# Variants of a minibinder against a Christensenella Imm33 protein

The target is an immunity protein Imm33 domain-containing protein from Christensenella.

Target sequence: MEQQKIYFRDLKIRTDLQVKNPDCGCVVSDRISVDGYEIGIMYRDFPIPGTMDSGWVFLAGDEDTTYMNTPGNTAAFPLSTICSYDPAVLPFLDADYETAFIREKNGKFAKAGHFFDEE

Starting binder: MALRRREAAAGLRKARKAIRKYVAAHPDVDLSKVSIDELLRWFEENVPGFDEEPFRNHLELARFIFRPR

Here is the predicted structure of the unmutated complex.
């Protein structure tokens, strides 16, 4: 059974979710925001100081280097948008910098090792 | 595999790291007022292993992130 897709242009922002920093920005792959794929990977990098950067990046998991380096295949969004899309990310938004999480087959995110180890 | 996922994210992570280095060297900077060409020239001179093409593509993305409060 295929999962029903939700596209960001059709998304209703949920104000009941109590997002701590709802206007802070994150980076989202167009696989998610345009193509309606489920979030498969999320990671938190160090934010750029003096900006609205949360450090968060959200990917579907099938993006390759060519896709990620092609102009227009990623975009920035408020955290409130990504939380409205998939509330399962909410418990993880306070994670330490340089952490990564992968969605397991049960639908829950689990901390991923080695994502940052070879940088 | 995990290696492909790290590789796919590497360009964006390098771009963010380079911008953090720029901000550390210019602590009062307003990034909204710095031209993309000025950032690229600084990175070429100050960031070892800088690769312009992936970085330039990510700078256009960062306008939401770089906006002042």
């Amino acid at each position: 059974m295929e999962q029903q897709k939700i596209y960001f242009r059709d998304l209703k922002i949920r104000t009941d979710l109590q997002v701590k920093n709802p206007d802070c920005g994150c980076v989202v792959s167009d696989r998610i925001s345009v193509d309606g794929y489920e979030i498969g990977i999320m990671y938190r990098d160090f934010p750029i100081p003096g900006t609205m950067d949360s450090g968060w990046v959200f990917l579907a998991g099938d993006e390759d280097t060519t896709y990620m380096n092609t102009p227009g295949n990623t975009a920035a969004f408020p955290l409130s948008t990504i939380c409205s899309y998939d509330p399962a990310v909410l418990p993880f938004l306070d994670a330490d910098y340089e952490t990564a999480f992968i969605r397991e087959k049960n639908g829950k995110f689990a901390k991923a090792g080695h994502f940052f180890d070879e940088e | 595999m995990a290696l492909r996922r790290r590789e796919a994210a590497a360009g964006l992570r390098k771009a963010r790291k380079a911008i953090r280095k720029y901000v550390a060297a210019h602590p009062d900077v307003d990034l909204s007022k710095v031209s993309i060409d000025e950032l690229l020239r600084w990175f070429e001179e100050n960031v070892p292993g800088f690769d312009e093409e992936p970085f330039r593509n990510h700078l256009e993305l960062a306008r939401f992130i770089f906006r002042p409060r």

All structures and binding effects here are computed by a model rather than measured.

## Step 1

The binder mutations are Leu3 to Phe in helix 1 and Phe66 to His in helix 3. Leu3 has no steady partner, while Phe66 rests on target Ile48. The pair is predicted to be neutral, so the starting design remains the current lead. Phe3 only grazes target Glu119, and His66 target Met52, suggesting Phe66's packing is dispensable.

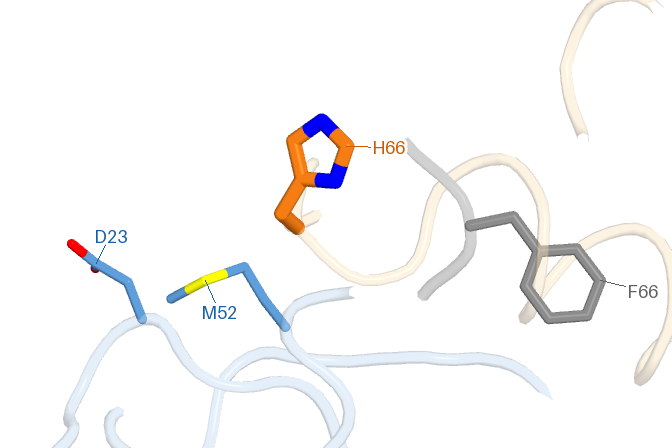
Phe66 to His near target Asp23 and Met52, old binder overlaid on the new pose, with the old side chain gray, the new orange and target residues blue. These views use one predicted model apiece and draw its polar contacts as dashes; the discussion ignores those that don't recur across predictions.

## Step 2

In helix 1, Arg5 to Glu replaces a residue lying against target Ile41, and Arg6 to His one that touches target Phe115 and hydrogen-bonds to the His114 backbone. The modelled interaction is essentially unchanged. Glu5 keeps its packing and His6 bonds to target Asp117 and the Phe115 backbone, apparently an even trade.

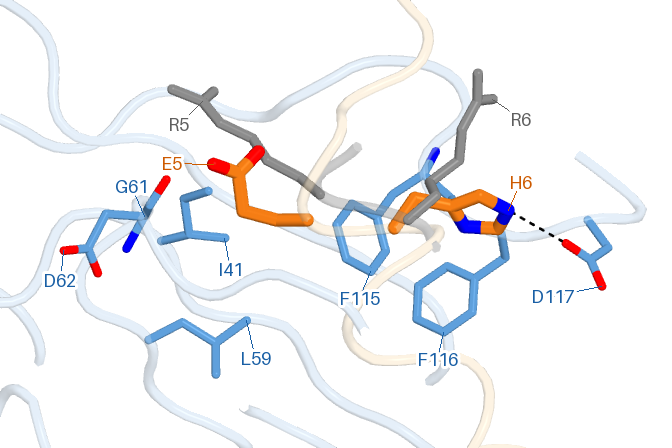
Arg5 to Glu and Arg6 to His, with target Ile41, Phe115 and Asp117.

## Step 3

Further along helix 1 come Arg13 to Trp and Arg16 to Thr. Arg13 lies against target Tyr43 and Phe116, and Arg16 forms a salt bridge with target Asp53. The pair is predicted to be severely damaging. The binder can no longer be placed reliably, so contacts cannot tell us why.

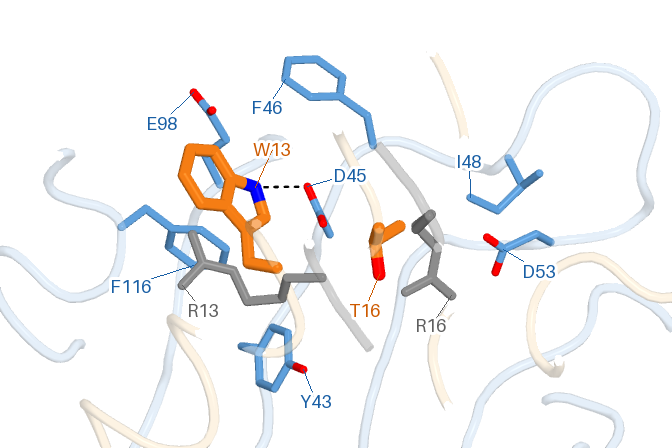
Arg13 to Trp and Arg16 to Thr, with target Tyr43, Asp53 and Phe116.

## Step 4

Arg69 to Leu alters the binder's final loop residue, which leans on target Met52. Predicted binding hardly moves. Leu69 merely brushes that methionine, so this side-chain contact probably contributes little.

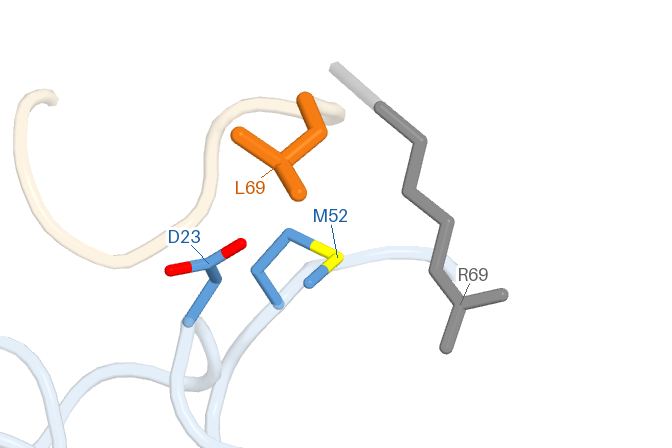
Arg69 to Leu beside target Asp23 and Met52.

## Step 5

Arg13 to Gln and Arg16 to Lys revisit the binder residues facing target Tyr43 and Asp53, respectively. The modelled interaction gets weaker. Yet Gln13 retains the aromatic contacts and Lys16 the salt bridge. Arginine's flat, charged guanidinium may suit the rings better than an amide does, although neither mutation is isolated.

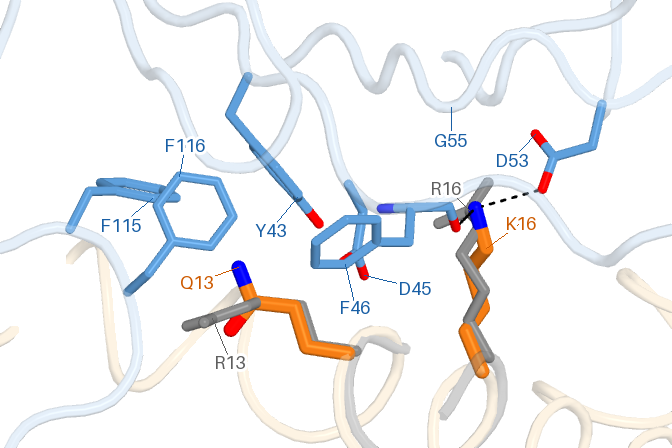
Arg13 to Gln and Arg16 to Lys, with target Tyr43, Asp53 and Phe116.

## Step 6

Arg13 to Ala comes with Phe66 to Ile, changing the side chains on the target's Tyr43 and Phe116 pair and on its Ile48. This variant is inferior by the score. Ala13 scarcely reaches target Asp45, Ile66 moves to target Thr51, and binder Arg20 loses its salt bridge. Since position 66 tolerates histidine, losing Arg13 is the likelier cause.

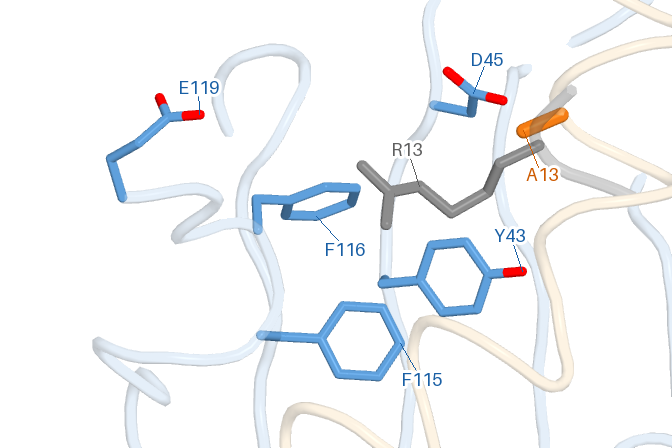
Arg13 to Ala, with target Tyr43, Asp45 and Phe116.

## Step 7

Next are Arg6 to Lys and, in helix 3, Ile65 to Leu. Arg6 bonds to the target's His114 backbone; Ile65 touches target Asp53 and Ala76, and its backbone bonds to Thr51 and Met52. The mutations are predicted to be tolerated. Lys6 loses the hydrogen bond but stays on target Phe115, and Leu65 preserves isoleucine's contacts, as one might expect of a similar aliphatic group.

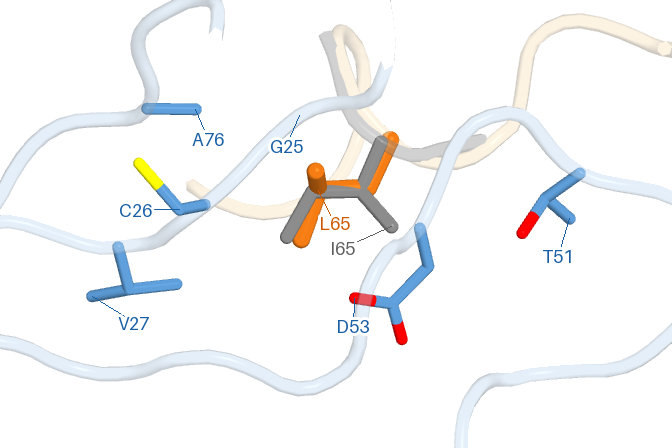
Ile65 to Leu among target Gly25, Asp53 and Ala76.

## Step 8

Arg5 to Asn and Arg16 to Tyr replace the binder's partners for target Ile41 and Asp53. The score stays about level. Asn5 still meets Ile41, while Tyr16 rests on target Ile48 without a salt bridge. That bridge therefore looks replaceable, though new packing of binder Phe64 against target Phe77 and Pro78 may compensate.

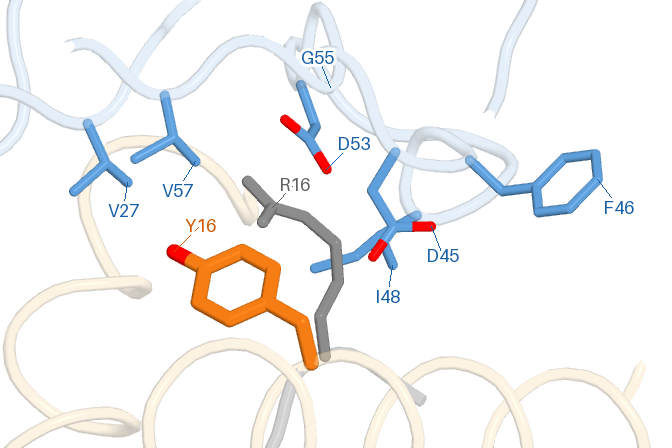
Arg16 to Tyr, with target Asp45, Ile48 and Asp53.

## Step 9

Ala9 to Tyr, in helix 1, accompanies Arg69 to Tyr. Ala9 sits against target Tyr43, and Arg69 against target Met52. The predicted effect is neutral. Tyr9 reaches target Ile41, Leu59, Met68 and Phe115 and bonds to Glu63, while Tyr69 finds no stable partner. The binder shifts and sheds other helix 1 contacts, perhaps cancelling any gain.

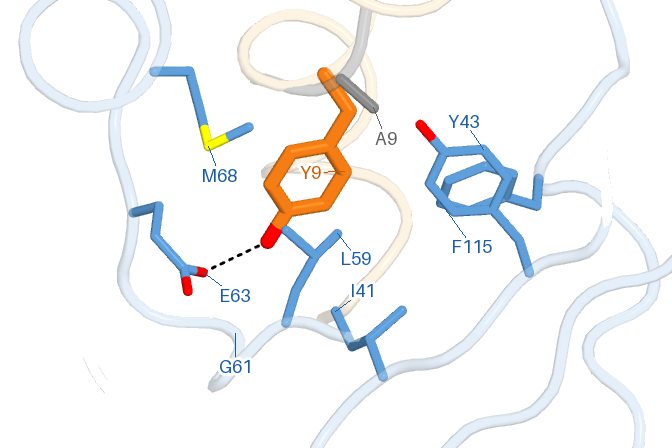
Ala9 to Tyr among target Tyr43, Leu59 and Glu63.

## Step 10

The starting design now receives Arg5 to Met and, in helix 3, Phe64 to Pro. Arg5 touches target Ile41, and Phe64 target Ala76. The modelled interaction gets stronger, and this becomes the current lead. Met5 spreads across target Ile41, Leu59, Gly61 and Glu63, while Pro64 stays on Ala76. A flexible nonpolar chain plausibly suits this partly hydrophobic patch better than Arg, Glu or Asn, but proline may also contribute.

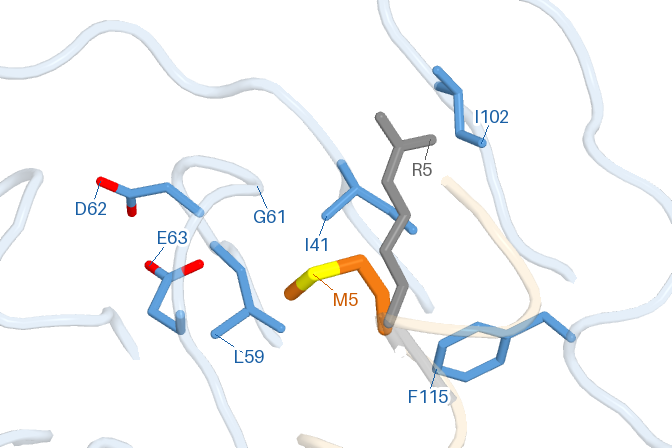
Arg5 to Met, with target Ile41, Leu59, Gly61 and Glu63.

## Step 11

Ile19 to Val shortens a helix 1 side chain resting on target Ile48. Predicted binding is about that of the current lead, which is kept. Val19 makes the same contact, so the extra carbon seems unnecessary.

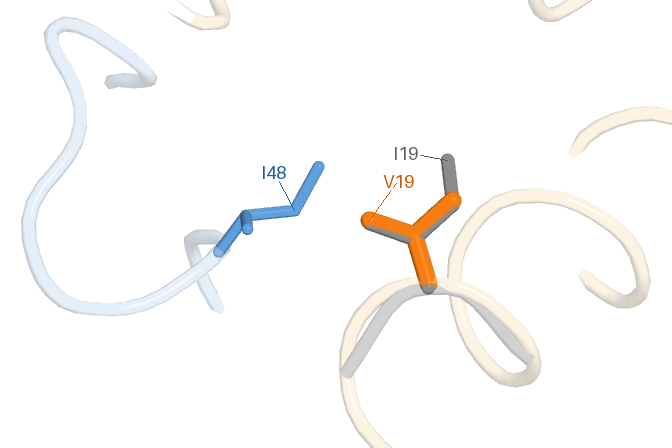
Ile19 to Val beside target Ile48.

## Step 12

Ala8 to Ile, in helix 1, is paired with Ile65 to His. Ala8 faces target Asp64; Ile65 contacts target Met52, Asp53 and Ala76. Together they are predicted to weaken binding. Ile8 reaches target Leu59, which binder Met5 loses. His65 turns toward target Phe77 and Pro78, giving up its backbone bond to Met52. Either disturbance could be responsible.

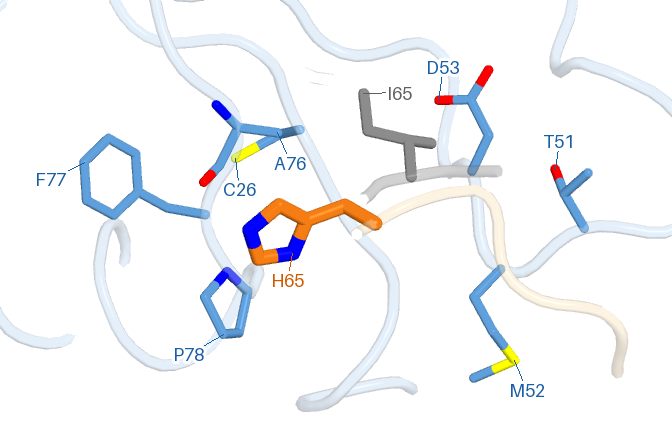
Ile65 to His, with target Met52, Ala76, Phe77 and Pro78.

## Step 13

Leu61 to Ala trims a helix 3 residue lying against target Gly72 and Thr74. The mutation is predicted to be beneficial and joins the current lead. Ala61 makes a backbone-to-backbone hydrogen bond with target Ala76, suggesting that less bulk lets the helix settle against the target's strand.

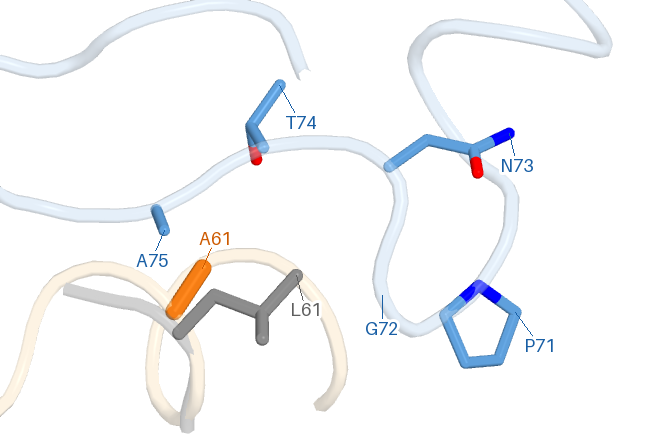
Leu61 to Ala near target Gly72, Thr74 and Ala75.

## Step 14

Ala8 to Asn comes with Arg69 to Thr. Ala8 touches target Asp64, and Arg69 now bonds to the backbone of target Gly50 and Thr51. The variant is inferior by the score. Asn8 bonds to target Glu63 and Thr65, but neighbouring binder residues lose hydrogen bonds and Met5 again leaves target Leu59. Thr69 keeps the Gly50 bond and loses the other. Crowding at position 8 is a plausible, unproven cause.

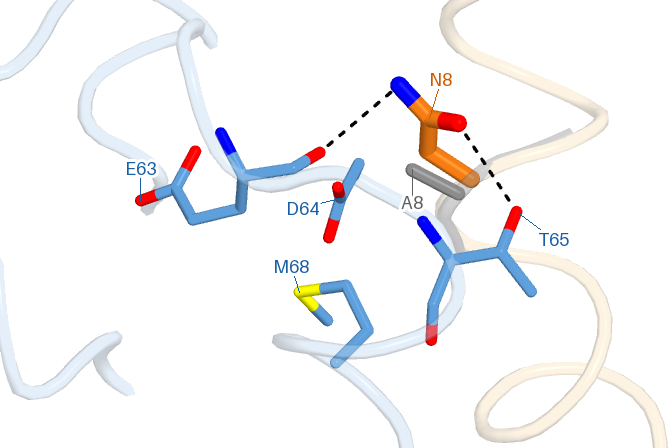
Ala8 to Asn, with target Glu63, Asp64 and Thr65.

## Step 15

The mutations are Leu31 to Trp, in a loop, and Asn57 to Ser, in helix 3. Leu31 skims target Ile48 and Thr51; Asn57 touches target Pro71 and bonds to the Asn69 backbone. The modelled interaction gets much weaker. Ser57 loses that bond, Trp31 presses on target Ile48, and binder Arg16 and Arg20 lose polar contacts nearby. Serine's short reach, tryptophan's bulk or both may be to blame.

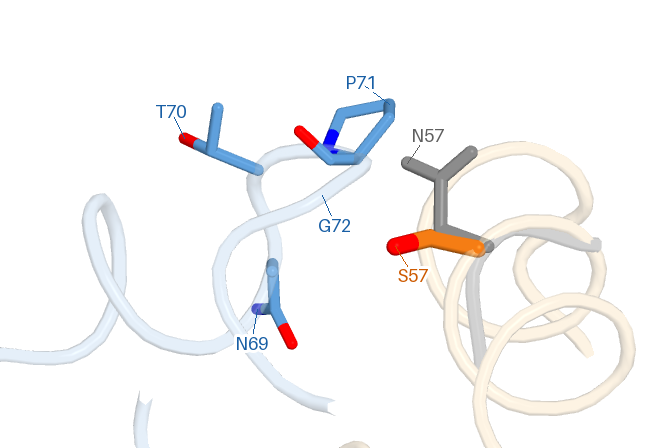
Asn57 to Ser beside target Asn69 and Pro71.

## Step 16

Arg20 to Tyr changes a helix 1 residue that forms a salt bridge with target Asp45 and bonds to the Phe46 backbone. It is predicted to be deleterious. Tyr20 lies along target Phe46, Pro47 and Pro49 but makes neither polar link, and packing apparently cannot replace them.

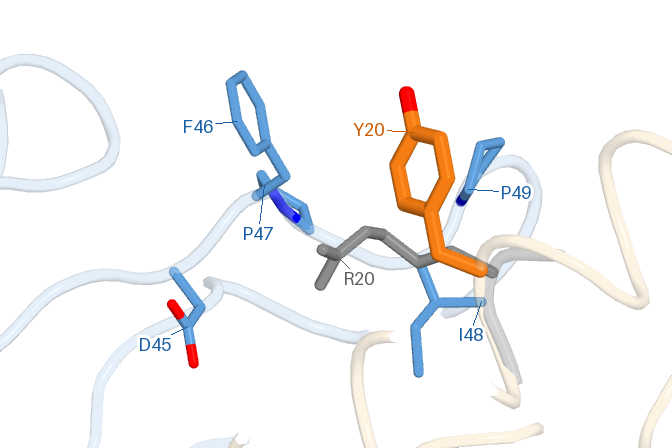
Arg20 to Tyr, with target Asp45, Phe46, Pro47 and Pro49.

## Step 17

Arg6 to Tyr is combined with Pro68 to Thr in the terminal loop. Arg6 bonds to the backbone of target His114 and Asp117, while Pro68 only grazes the target around Thr51. Predicted binding weakens. Tyr6 meets target Phe115 and Phe116 without hydrogen bonds, and Thr68 remains peripheral. Lys6 also lacks those bonds yet is tolerated in step 7, so tyrosine's bulk or a looser tail may matter more.

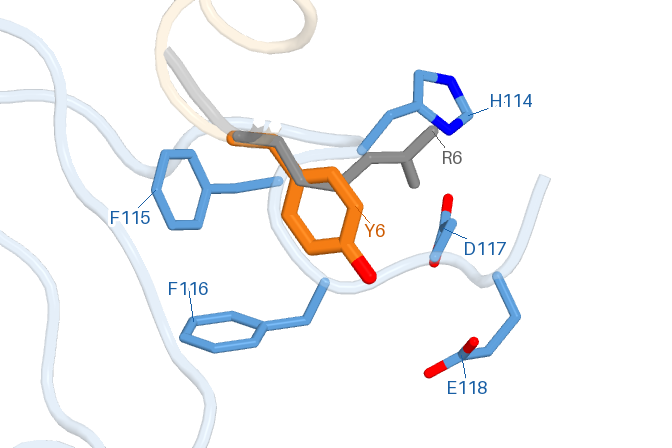
Arg6 to Tyr, with target His114, Phe115, Phe116 and Asp117.

## Step 18

Ile19 to Val returns alongside Pro54 to Ile in helix 3. Ile19 touches target Ile48, and Pro54 target Asn69. The pair is predicted to strengthen binding and is carried forward. Both residues keep their partners, so contacts do not explain the gain. Because Val19 alone is neutral on an earlier lead, Ile54 is the likelier contributor, perhaps through local helix geometry.

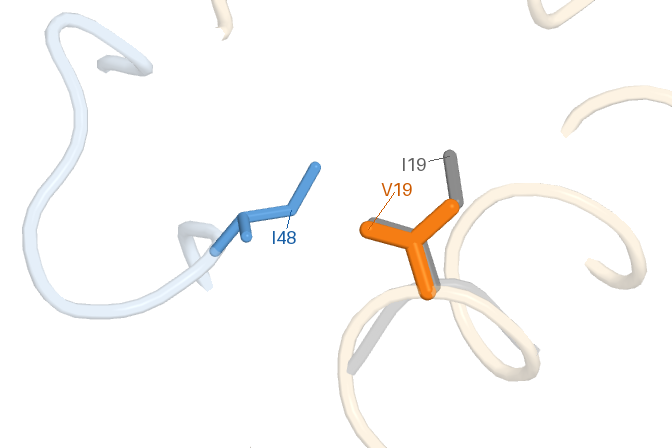
Ile19 to Val against target Ile48.

## What the target wants

The best design comes from step 18 and is far superior to the start by the score. It carries Arg5 to Met, Ile19 to Val, Pro54 to Ile, Leu61 to Ala and Phe64 to Pro.

Final binder: MALRMREAAAGLRKARKAVRKYVAAHPDVDLSKVSIDELLRWFEENVPGFDEEIFRNHLEAARPIFRPR

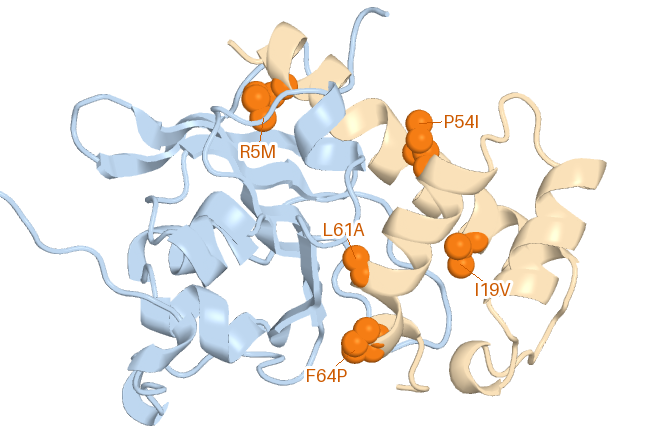
The final complex, target pale blue and binder pale orange, with side chains that differ from the start as orange spheres.

On binder helix 1, the predictions favor Arg20 for target Asp45 and the Phe46 backbone. Paired mutations also point to Arg13 against the target's aromatic rings, a flexible hydrophobe at position 5 over target Ile41 and Leu59, and a small residue at 8. Binder positions 6, 9, 16 and 19 allow some variation.

On helix 3, they favor little bulk at binder position 61, allowing a backbone bond to target Ala76. Less directly, they support Ile54 and Asn57 beside target Asn69, Pro64 in company with Met5, and an aliphatic residue at 65 that keeps its backbone paired with target Met52.

The predictions argue against replacing binder Arg13, enlarging Ala8, trading Arg20's polar links for aromatic packing, or combining Trp31 with Ser57. Added contacts seem to bring little when they displace existing ones.